# Mutating a minibinder against an AraC-type DNA-binding protein

The target is an AraC-type DNA-binding protein from Cohnella.

Target sequence: MTIRYFNILMNHLEKMQFEVAAASFEEHAGVEEGRLEVYDCNRALLVTGGSGLLHMDDRSFSMGAGTFSFLLAGNAHWIEPSPGETLSYWWCHFRASYADRALYQAIGMPEHVRIPDPSEAIAMFARIRGSLLSQQPSARLRIKTSFMELIGIYIDYFIADSARQASLSPEFEKLETVLSYVDEHLADTITVEHLAGLIYLHPNYFIVFFKGLMGCSPIQYVNQRRLEVARTLLADPSCNVSDAAARIGMKIYYFSRMFKAYTGLTPSRYKKLVLGLGAGGAKEDEGGAESQKKGGPEA

Starting binder sequence: SVEEAEEKNIESLERLFESPGDPEAREEFLSSLREFKAAVEKDSGPNPADYQLSVRIAYLALFLYLLFSS

Predicted structure:
Amino acid sequence: MTIRYFNILMNHLEKMQFEVAAASFEEHAGVEEGRLEVYDCNRALLVTGGSGLLHMDDRSFSMGAGTFSFLLAGNAHWIEPSPGETLSYWWCHFRASYADRALYQAIGMPEHVRIPDPSEAIAMFARIRGSLLSQQPSARLRIKTSFMELIGIYIDYFIADSARQASLSPEFEKLETVLSYVDEHLADTITVEHLAGLIYLHPNYFIVFFKGLMGCSPIQYVNQRRLEVARTLLADPSCNVSDAAARIGMKIYYFSRMFKAYTGLTPSRYKKLVLGLGAGGAKEDEGGAESQKKGGPEA
Amino acid sequence: SVEEAEEKNIESLERLFESPGDPEAREEFLSSLREFKAAVEKDSGPNPADYQLSVRIAYLALFLYLLFSS
């Protein structure tokens, strides 16, 4: 019974002892060289932007915004941003016990969870960092309570995700095939007919299937994923507005309208803001494609 | 049975948390978890989703044990 497991687990968690050693926020560009590093503390990681891979000894895990993971001390890992992306994440180091490395490898951990709205977890990481630097008498208590909140968030999403996956039929595997294809082919022309063909559905059935599981149309999903990637590309000083549009498979005029609708800023203004560029000449990169008026992708 | 495997795993989890650092309690839990997971993978009875969830919670409990036990 799941209730008995919960009771045993919660009773144990109430007795947990740990020490938080450090916490911070990092950004890593996709062209950086990486290598496996071994930490002598456990790590908590929360990805806030971009995408990439978490490399563990002999395994790799996909990471994206909202991915929340715990890593045991003594295990080598490194974080590789996707090419052309900046991966941003919070981390926290905490000490409890050293993991048995052979036992850890035998059980096939770690598990990560996806947090669709990570704002509460982000606030807890920021509070831990602020409290580590604070001289308030309550600082050590606030570090502990904030970290325990992170554990609670992880557990709740782990259980919710586990319940969802346990109740899903083979249709979840079909959905994952489509989502993986979209992420791998953002720069290409993507049609509903092709996506439906990947899972052997008629296009009309595919639209209903996808919308029923995802809450939006396939083309809306493709556009959202493209705009999310474009936001990361515009944070790269070497990637102009025209380059970003080309890399996500959008015509420049359509890209400008969709990006403004998505972020509230034109691509040019967004790029200036995130790079810290001041007053702006209108010498922006989107001007190179000013005459482009063709429509964007169709639903 | 899946029910017998689950009960054995629950009892071994209780012993694991009662005796932190005991290698015999740890091995008993790991062995029962492997048996429980295998039983769930082969089961076609009622409520397979509930047992699959129980297996995942048992792995979560082991993971948290490793993070916080000495």
């Amino acid at each position: 019974m799941t209730i008995r497991y919960f009771n045993i687990l919660m009773n144990h968690l109430e007795k947990m002892q740990f020490e938080v050693a450090a916490a911070s926020f990092e950004e890593h560009a996709g062209v950086e060289e990486g290598r496996l590093e071994v930490y002598d503390c456990n790590r908590a990681l929360l990805v806030t932007g971009g995408s990439g891979l978490l490399h563990m000894d002999d395994r790799s895990f996909s990471m994206g915004a909202g991915t929340f993971s715990f890593l045991l001390a003594g295990n080598a890992h490194w974080i590789e941003p996707s090419p052309g992306e900046t991966l941003s994440y919070w981390w926290c180091h905490f000490r409890a016990s050293y993991a048995d490395r052979a036992l850890y490898q035998a059980i096939g951990m770690p598990e990560h969870v996806r947090i669709p709205d990570p704002s509460e977890a982000i606030a807890m990481f920021a509070r831990i960092r602020g409290s580590l630097l604070s001289q308030q008498p309550s600082a050590r208590l606030r570090i502990k309570t904030s970290f325990m909140e992170l554990i609670g968030i992880y557990i709740d999403y782990f259980i919710a995700d586990s319940a969802r996956q346990a109740s899903l039929s083979p249709e979840f595997e079909k959905l994952e095939t489509v989502l993986s294809y979209v992420d791998e082919h953002l720069a290409d022309t993507i049609t509903v007919e092709h996506l439906a063909g990947l899972i052997y559905l008629h296009p009309n059935y595919f639209i209903v299937f996808f919308k029923g599981l995802m809450g939006c149309s396939p083309i809306q999903y493709v556009n959202q994923r493209r705009l999310e990637v474009a936001r990361t590309l515009l944070a790269d000083p070497s990637c102009n507005v025209s380059d970003a549009a080309a890399r996500i498979g959008m015509k420049i005029y359509y890209f400008s309208r969709m990006f403004k609708a998505y972020t509230g800023l034109t691509p040019s203004r967004y790029k200036k803001l995130v790079l810290g560029l001041g007053a702006g000449g209108a010498k922006e990169d989107e001007g190179g494609a000013e005459s482009q008026k063709k429509g964007g992708p169709e639903a | 049975s899946v029910e017998e495997a689950e009960e054995k795993n629950i009892e071994s989890l209780e012993r694991l948390f009662e005796s932190p650092g005991d290698p015999e309690a740890r091995e008993e839990f790991l062995s029962s978890l492997r048996e429980f997971k295998a039983a769930v993978e082969k089961d076609s009875g009622p409520n397979p989703a509930d047992y699959q969830l129980s297996v995942r919670i048992a792995y979560l409990a082991l993971f948290l044990y490793l993070l916080f036990s000495s």

All structures and outcomes here come from computation, not from experiment.

## F17L and L66K

Say we engineer F17L and L66K into the binder: gain, loss, or no real change in predicted binding? A large loss, so the starting design remains the parent sequence.

In the parent, F17 on helix 1 rests against target I8, L9 and H12, while L66 on helix 3 meets target L72 and L103. The candidate cannot be placed reliably on the target, so its contacts are unknown. Shrinking one hydrophobic side chain and putting a charge beside two leucines could each do harm.

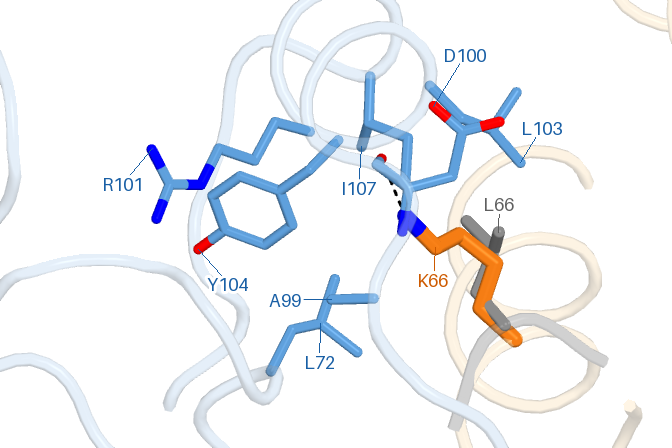
Binder mutation L66K near target L72, L103 and Y104, with the old side chain gray, the new one orange and target residues blue. Each close-up shows one of several predicted models, with close polar atoms joined by dashes; a bond that most other predictions lack is treated as absent in the text.

## F63M and S69D

How does predicted affinity respond to F63M and S69D? It rises, and this candidate becomes the parent sequence.

On binder helix 3, F63 lies against target F70, L72, M109 and P110, whereas the flexible M63 meets target Y154. Binder S69 has a backbone hydrogen bond with target S97; D69 instead touches target H12 and hydrogen-bonds to it. A carboxylate is a good partner for histidine, but either mutation could account for the gain.

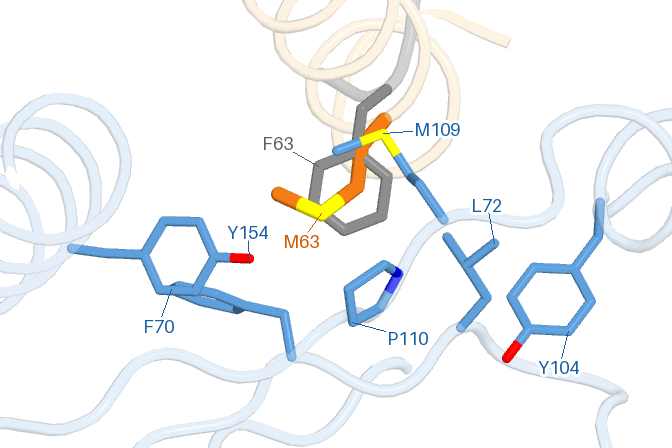
Binder mutation F63M with target F70, L72, M109, P110 and Y154.

## F17Y and R34E

Is a gain, a loss or no change predicted from F17Y and R34E? Essentially no change, and neither mutation is kept.

Binder Y17 covers target I8, L9 and H12 just as phenylalanine does, suggesting that either ring suits this patch. On helix 2, binder R34 only grazes target A106, and E34 finds no lasting partner. Binder D50 also comes near the like-charged target E171, with no evident net cost.

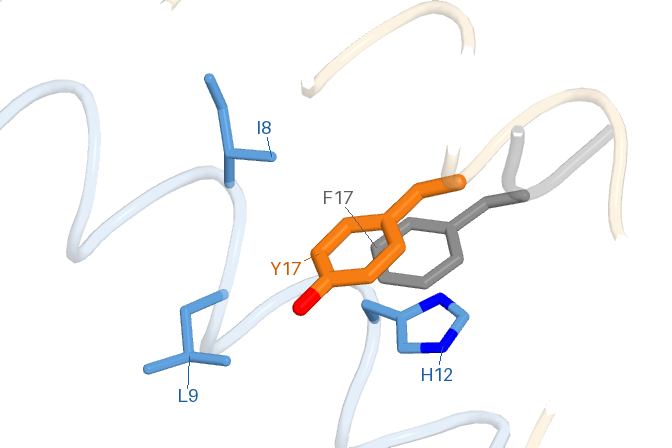
Binder mutation F17Y beside target I8, L9 and H12.

## N9L and Y59Q

Suppose we introduce N9L and Y59Q: does modelled binding strengthen, weaken or stay put? It weakens, so the parent sequence stands.

Binder N9, on helix 1, hydrogen-bonds to target Y5, which L9 merely brushes. On helix 3, binder Y59 leans on target I107 and M109, which Q59 hardly reaches. Binder E6 gains a hydrogen bond to target Y5, but other contacts go, including the bond from binder D69 to target H12. A looser fit at either mutated site may be responsible.

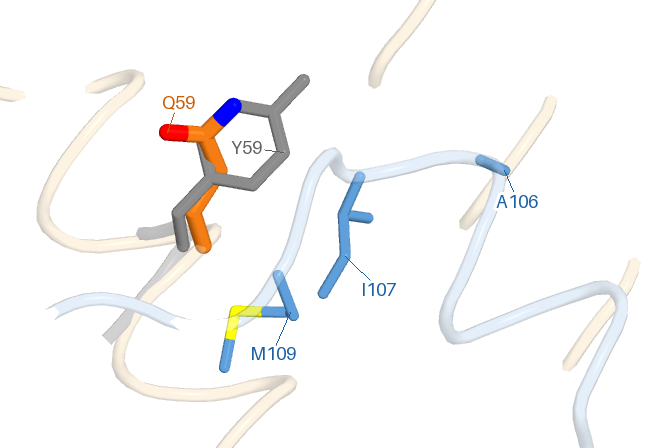
Binder mutation Y59Q with target A106, I107 and M109.

## F36P and R56W

What happens to predicted affinity with F36P and R56W? It falls sharply, and the candidate is dropped.

Binder F36 has little contact with target Y5, but it sits in helix 2, which proline could disrupt. On helix 3, binder R56 lies along target F158, hydrogen-bonds to target S162 and forms a salt bridge with target D161. Bulky tryptophan may fit poorly there. With no dependable model of the new complex, both explanations are conjecture.

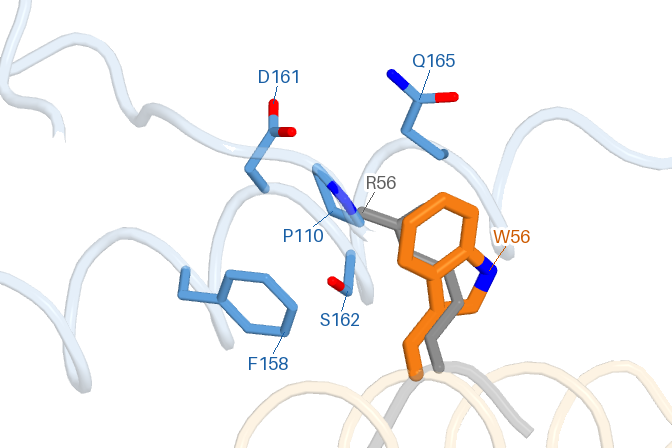
Binder mutation R56W near target F158, D161 and S162.

## R56M and L66V

Gain, loss or no change in computed binding from R56M and L66V? No real change, so the parent sequence stays.

Binder M56 still lies against target F158 and S162, though without arginine's salt bridge and hydrogen bond. Binder V66 retains target L72 and L103 and adds Y104. A long, flexible side chain may be enough at position 56, unless the valine is offsetting a cost.

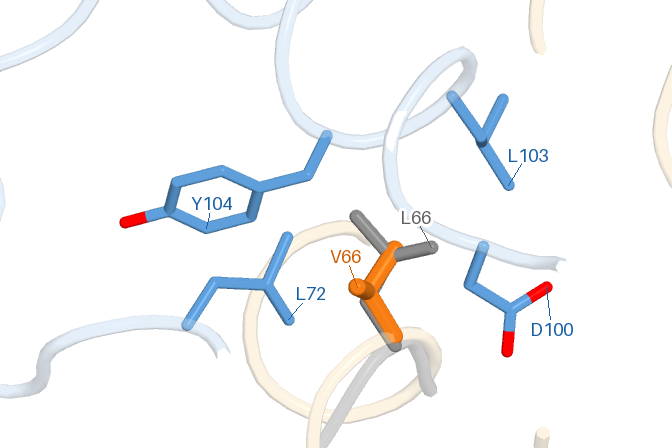
Binder mutation L66V among target L72, L103 and Y104.

## E7D and L53Y

Say we build in E7D and L53Y: is binding expected to be better, worse or much the same? Worse, and neither mutation goes forward.

On helix 1, binder E7 forms a salt bridge with target R4, which the shorter D7 scarcely reaches. On helix 3, binder Y53 keeps leucine's contacts with target T2 and S162 and adds A163. Binder S54 gains a hydrogen bond to target T2, but packing around target T2 and Y5 thins. The lost salt bridge is a plausible cause, though the larger ring may contribute.

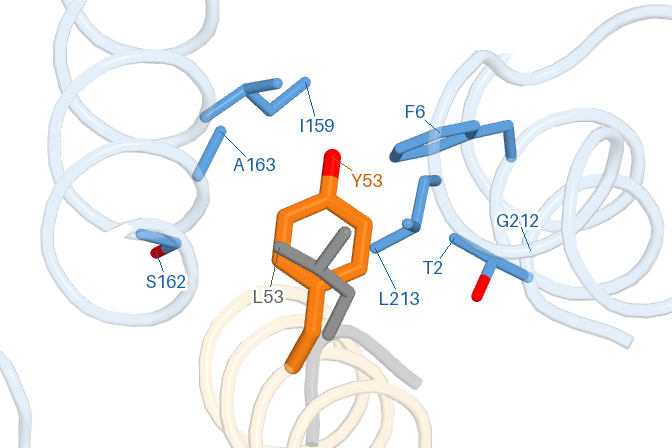
Binder mutation L53Y with target T2, S162 and A163.

## R56V and L64Y

Where does predicted affinity go with R56V and L64Y? It drops steeply, leaving the parent sequence in place.

Binder V56 touches target F158 but loses target D161 and S162. Further along helix 3, binder Y64 keeps leucine's partners, target L9 and L13, and adds I155. Short, branched valine is a poor helix former, and tyrosine brings bulk and a hydroxyl into a hydrophobic patch. Either could outweigh the added contact.

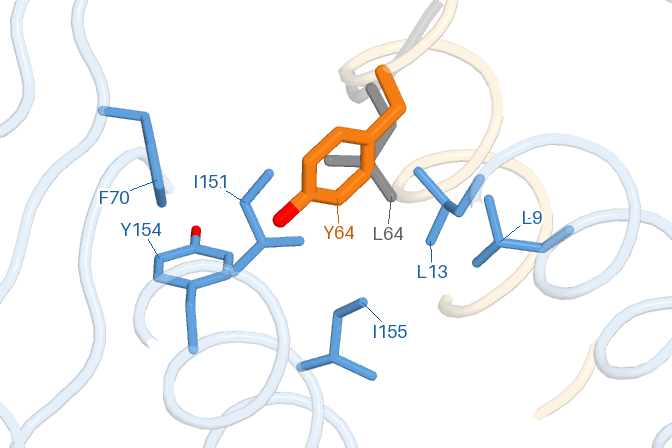
Binder mutation L64Y among target L9, L13 and I155.

## L13F and R56T

Do L13F and R56T bring a predicted gain, a loss or no change? A large loss, so both are discarded.

In the parent, L13 on helix 1 nestles against target Y5 and I8, where phenylalanine might be too large. Threonine at binder position 56 probably lacks arginine's reach toward target F158, D161 and S162. The candidate has no trustworthy bound structure against which to check either idea.

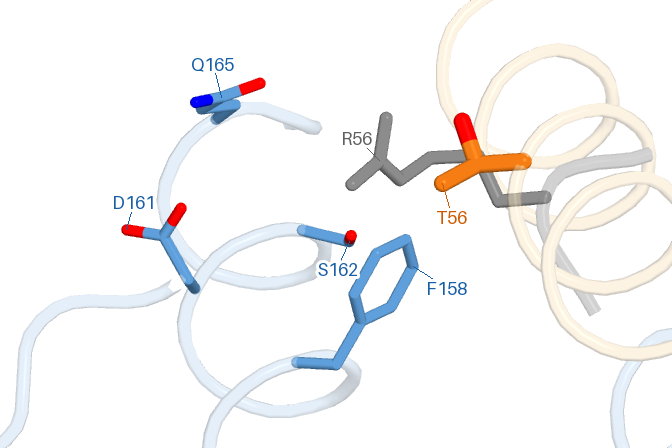
Binder mutation R56T beside target F158, D161 and S162.

## R26H and D50L

If we put R26H and D50L into the binder, does modelled binding improve, decline or hold? It roughly holds, and the parent sequence is retained.

On helix 2, binder H26 touches target D100 and L103 but lacks arginine's salt bridge to D100. On helix 3, binder D50 only skims target T2, whereas L50 meets target G212 and makes a backbone hydrogen bond with target E171. Other contacts come and go: binder F17 gains target M16, while binder D69 loses its bond to target H12. These exchanges may simply cancel.

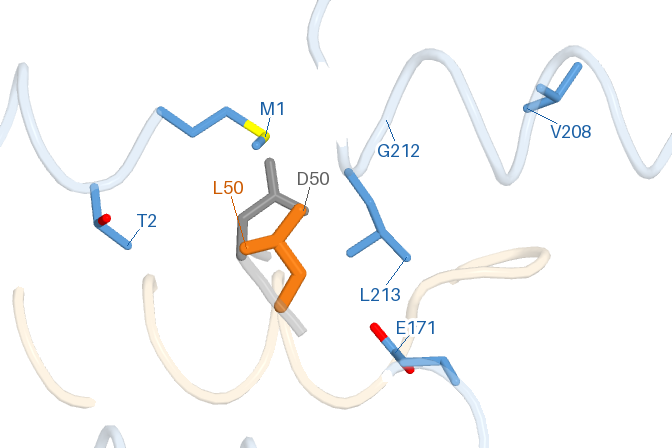
Binder mutation D50L with target T2, E171 and G212.

## L13I and R56V

How does predicted affinity change with L13I and R56V? It falls a long way, and the candidate is set aside.

No reliable bound arrangement emerges. Both mutations put side chains that branch near the backbone into helices, which may spoil the fit of binder position 13 against target Y5 and I8, or of position 56 against target F158 and S162. This second large loss involving R56V casts suspicion on it without isolating it.

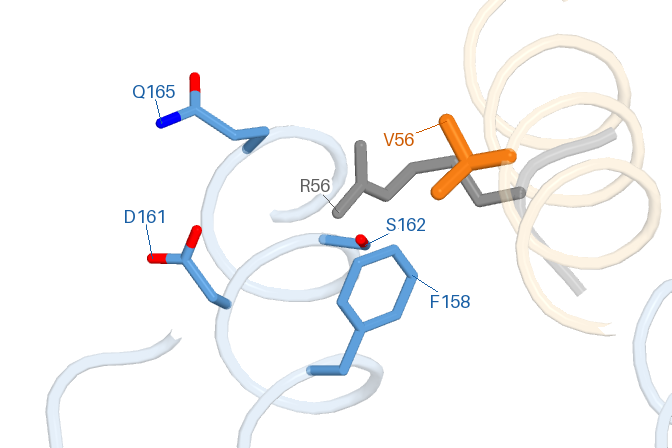
Binder mutation R56V near target F158, D161 and S162.

## L30Y and D50E

Gain, loss or no change in predicted binding from L30Y and D50E? A gain, and both join F63M and S69D in the parent sequence.

On helix 2, binder L30 contacts target L103, while the larger Y30 spans target L103 and I107. Binder E50, longer than aspartate, reaches target L213. The extra reach at either site may explain the gain, although some contacts disappear, including binder L66 with target L72.

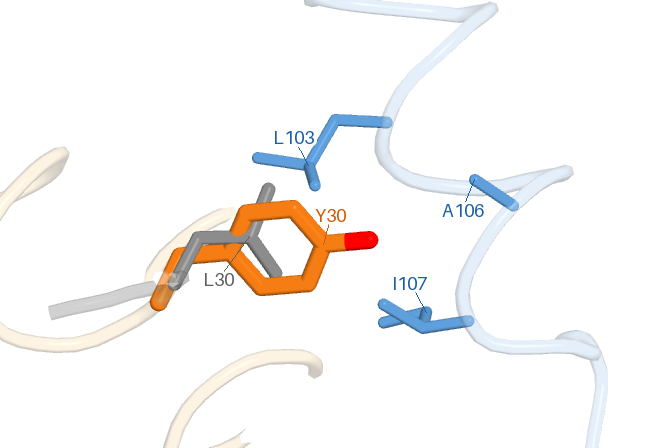
Binder mutation L30Y beside target L103, A106 and I107.

## I10Y and Y59R

Say we make I10Y and Y59R: is computed binding stronger, weaker or about equal? Stronger, making this candidate the parent sequence.

On helix 1, binder Y10 keeps isoleucine's contacts with target R4 and Y5, adds target I8 and forms a backbone hydrogen bond with target Y5. Binder Y59 rests on target I107; R59 instead hydrogen-bonds to that residue's backbone, lies against target M109 and forms a salt bridge with target E111. Binder E6 also gains a salt bridge to target R4. Both sites look better matched, so neither mutation can take sole credit.

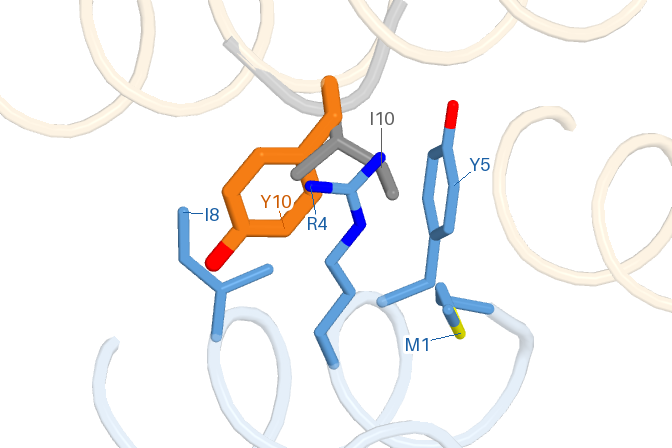
Binder mutation I10Y with target R4, Y5 and I8.

## R56M and F68W

What do R56M and F68W do to predicted affinity? They lower it greatly, and the parent sequence is unchanged.

Near the end of helix 3, binder F68 sits among target M16, F18, F94, F147 and I151; of these, W68 retains only M16. Binder M56 still meets target F158 and S162 but gives up arginine's hydrogen bond and its salt bridge, here to target E111. Because R56M is tolerated alongside L66V, the likelier cause is that tryptophan is too big for the pocket, though the parent differs between those comparisons.

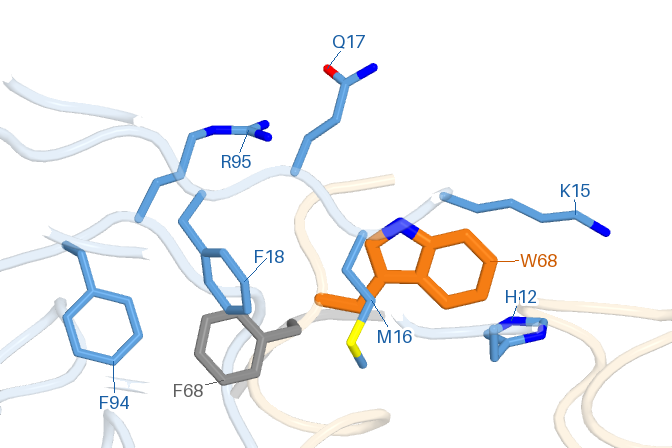
Binder mutation F68W near target M16, F18 and F94.

## What this target wants from a binder

The best design carries I10Y, L30Y, D50E, Y59R, F63M and S69D, and its predicted binding is far better than that of the starting design.

Final binder sequence: SVEEAEEKNYESLERLFESPGDPEAREEFYSSLREFKAAVEKDSGPNPAEYQLSVRIARLALMLYLLFDS

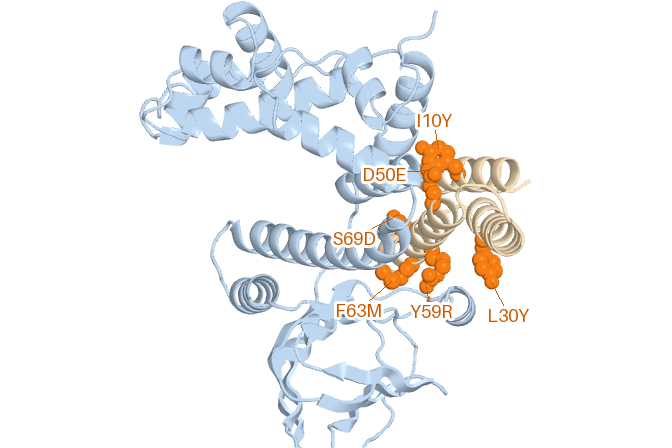
The whole final complex, with the target pale blue, the binder pale orange and side chains that differ from the start as orange spheres.

The predictions favor a hydrophobic face on binder helix 3, formed by L60, M63, L64, L66, L67 and F68. Since mutations come in pairs, individual preferences are inferences: leucine at 64, phenylalanine at 68, leucine or valine at 66, and a long, flexible side chain at 56. Around that face, the models favor binder R59 paired with target E111, binder D69 with target H12, and glutamate at 50.

On helix 1, they favor aromatic rings at binder positions 10 and 17 and leucine at 13, covering the target helix from R4 to H12. Binder E7 and N9 supply polar partners for target R4 and Y5. On helix 2, binder Y30 covers target L103 and I107.

Candidates are predicted to fare worse when they include larger rings at binder positions 64 or 68, valine, threonine or tryptophan at 56, phenylalanine or isoleucine at 13, lysine at 66, or proline within helix 2. The same goes for those that give up the polar contacts of binder E7 or N9.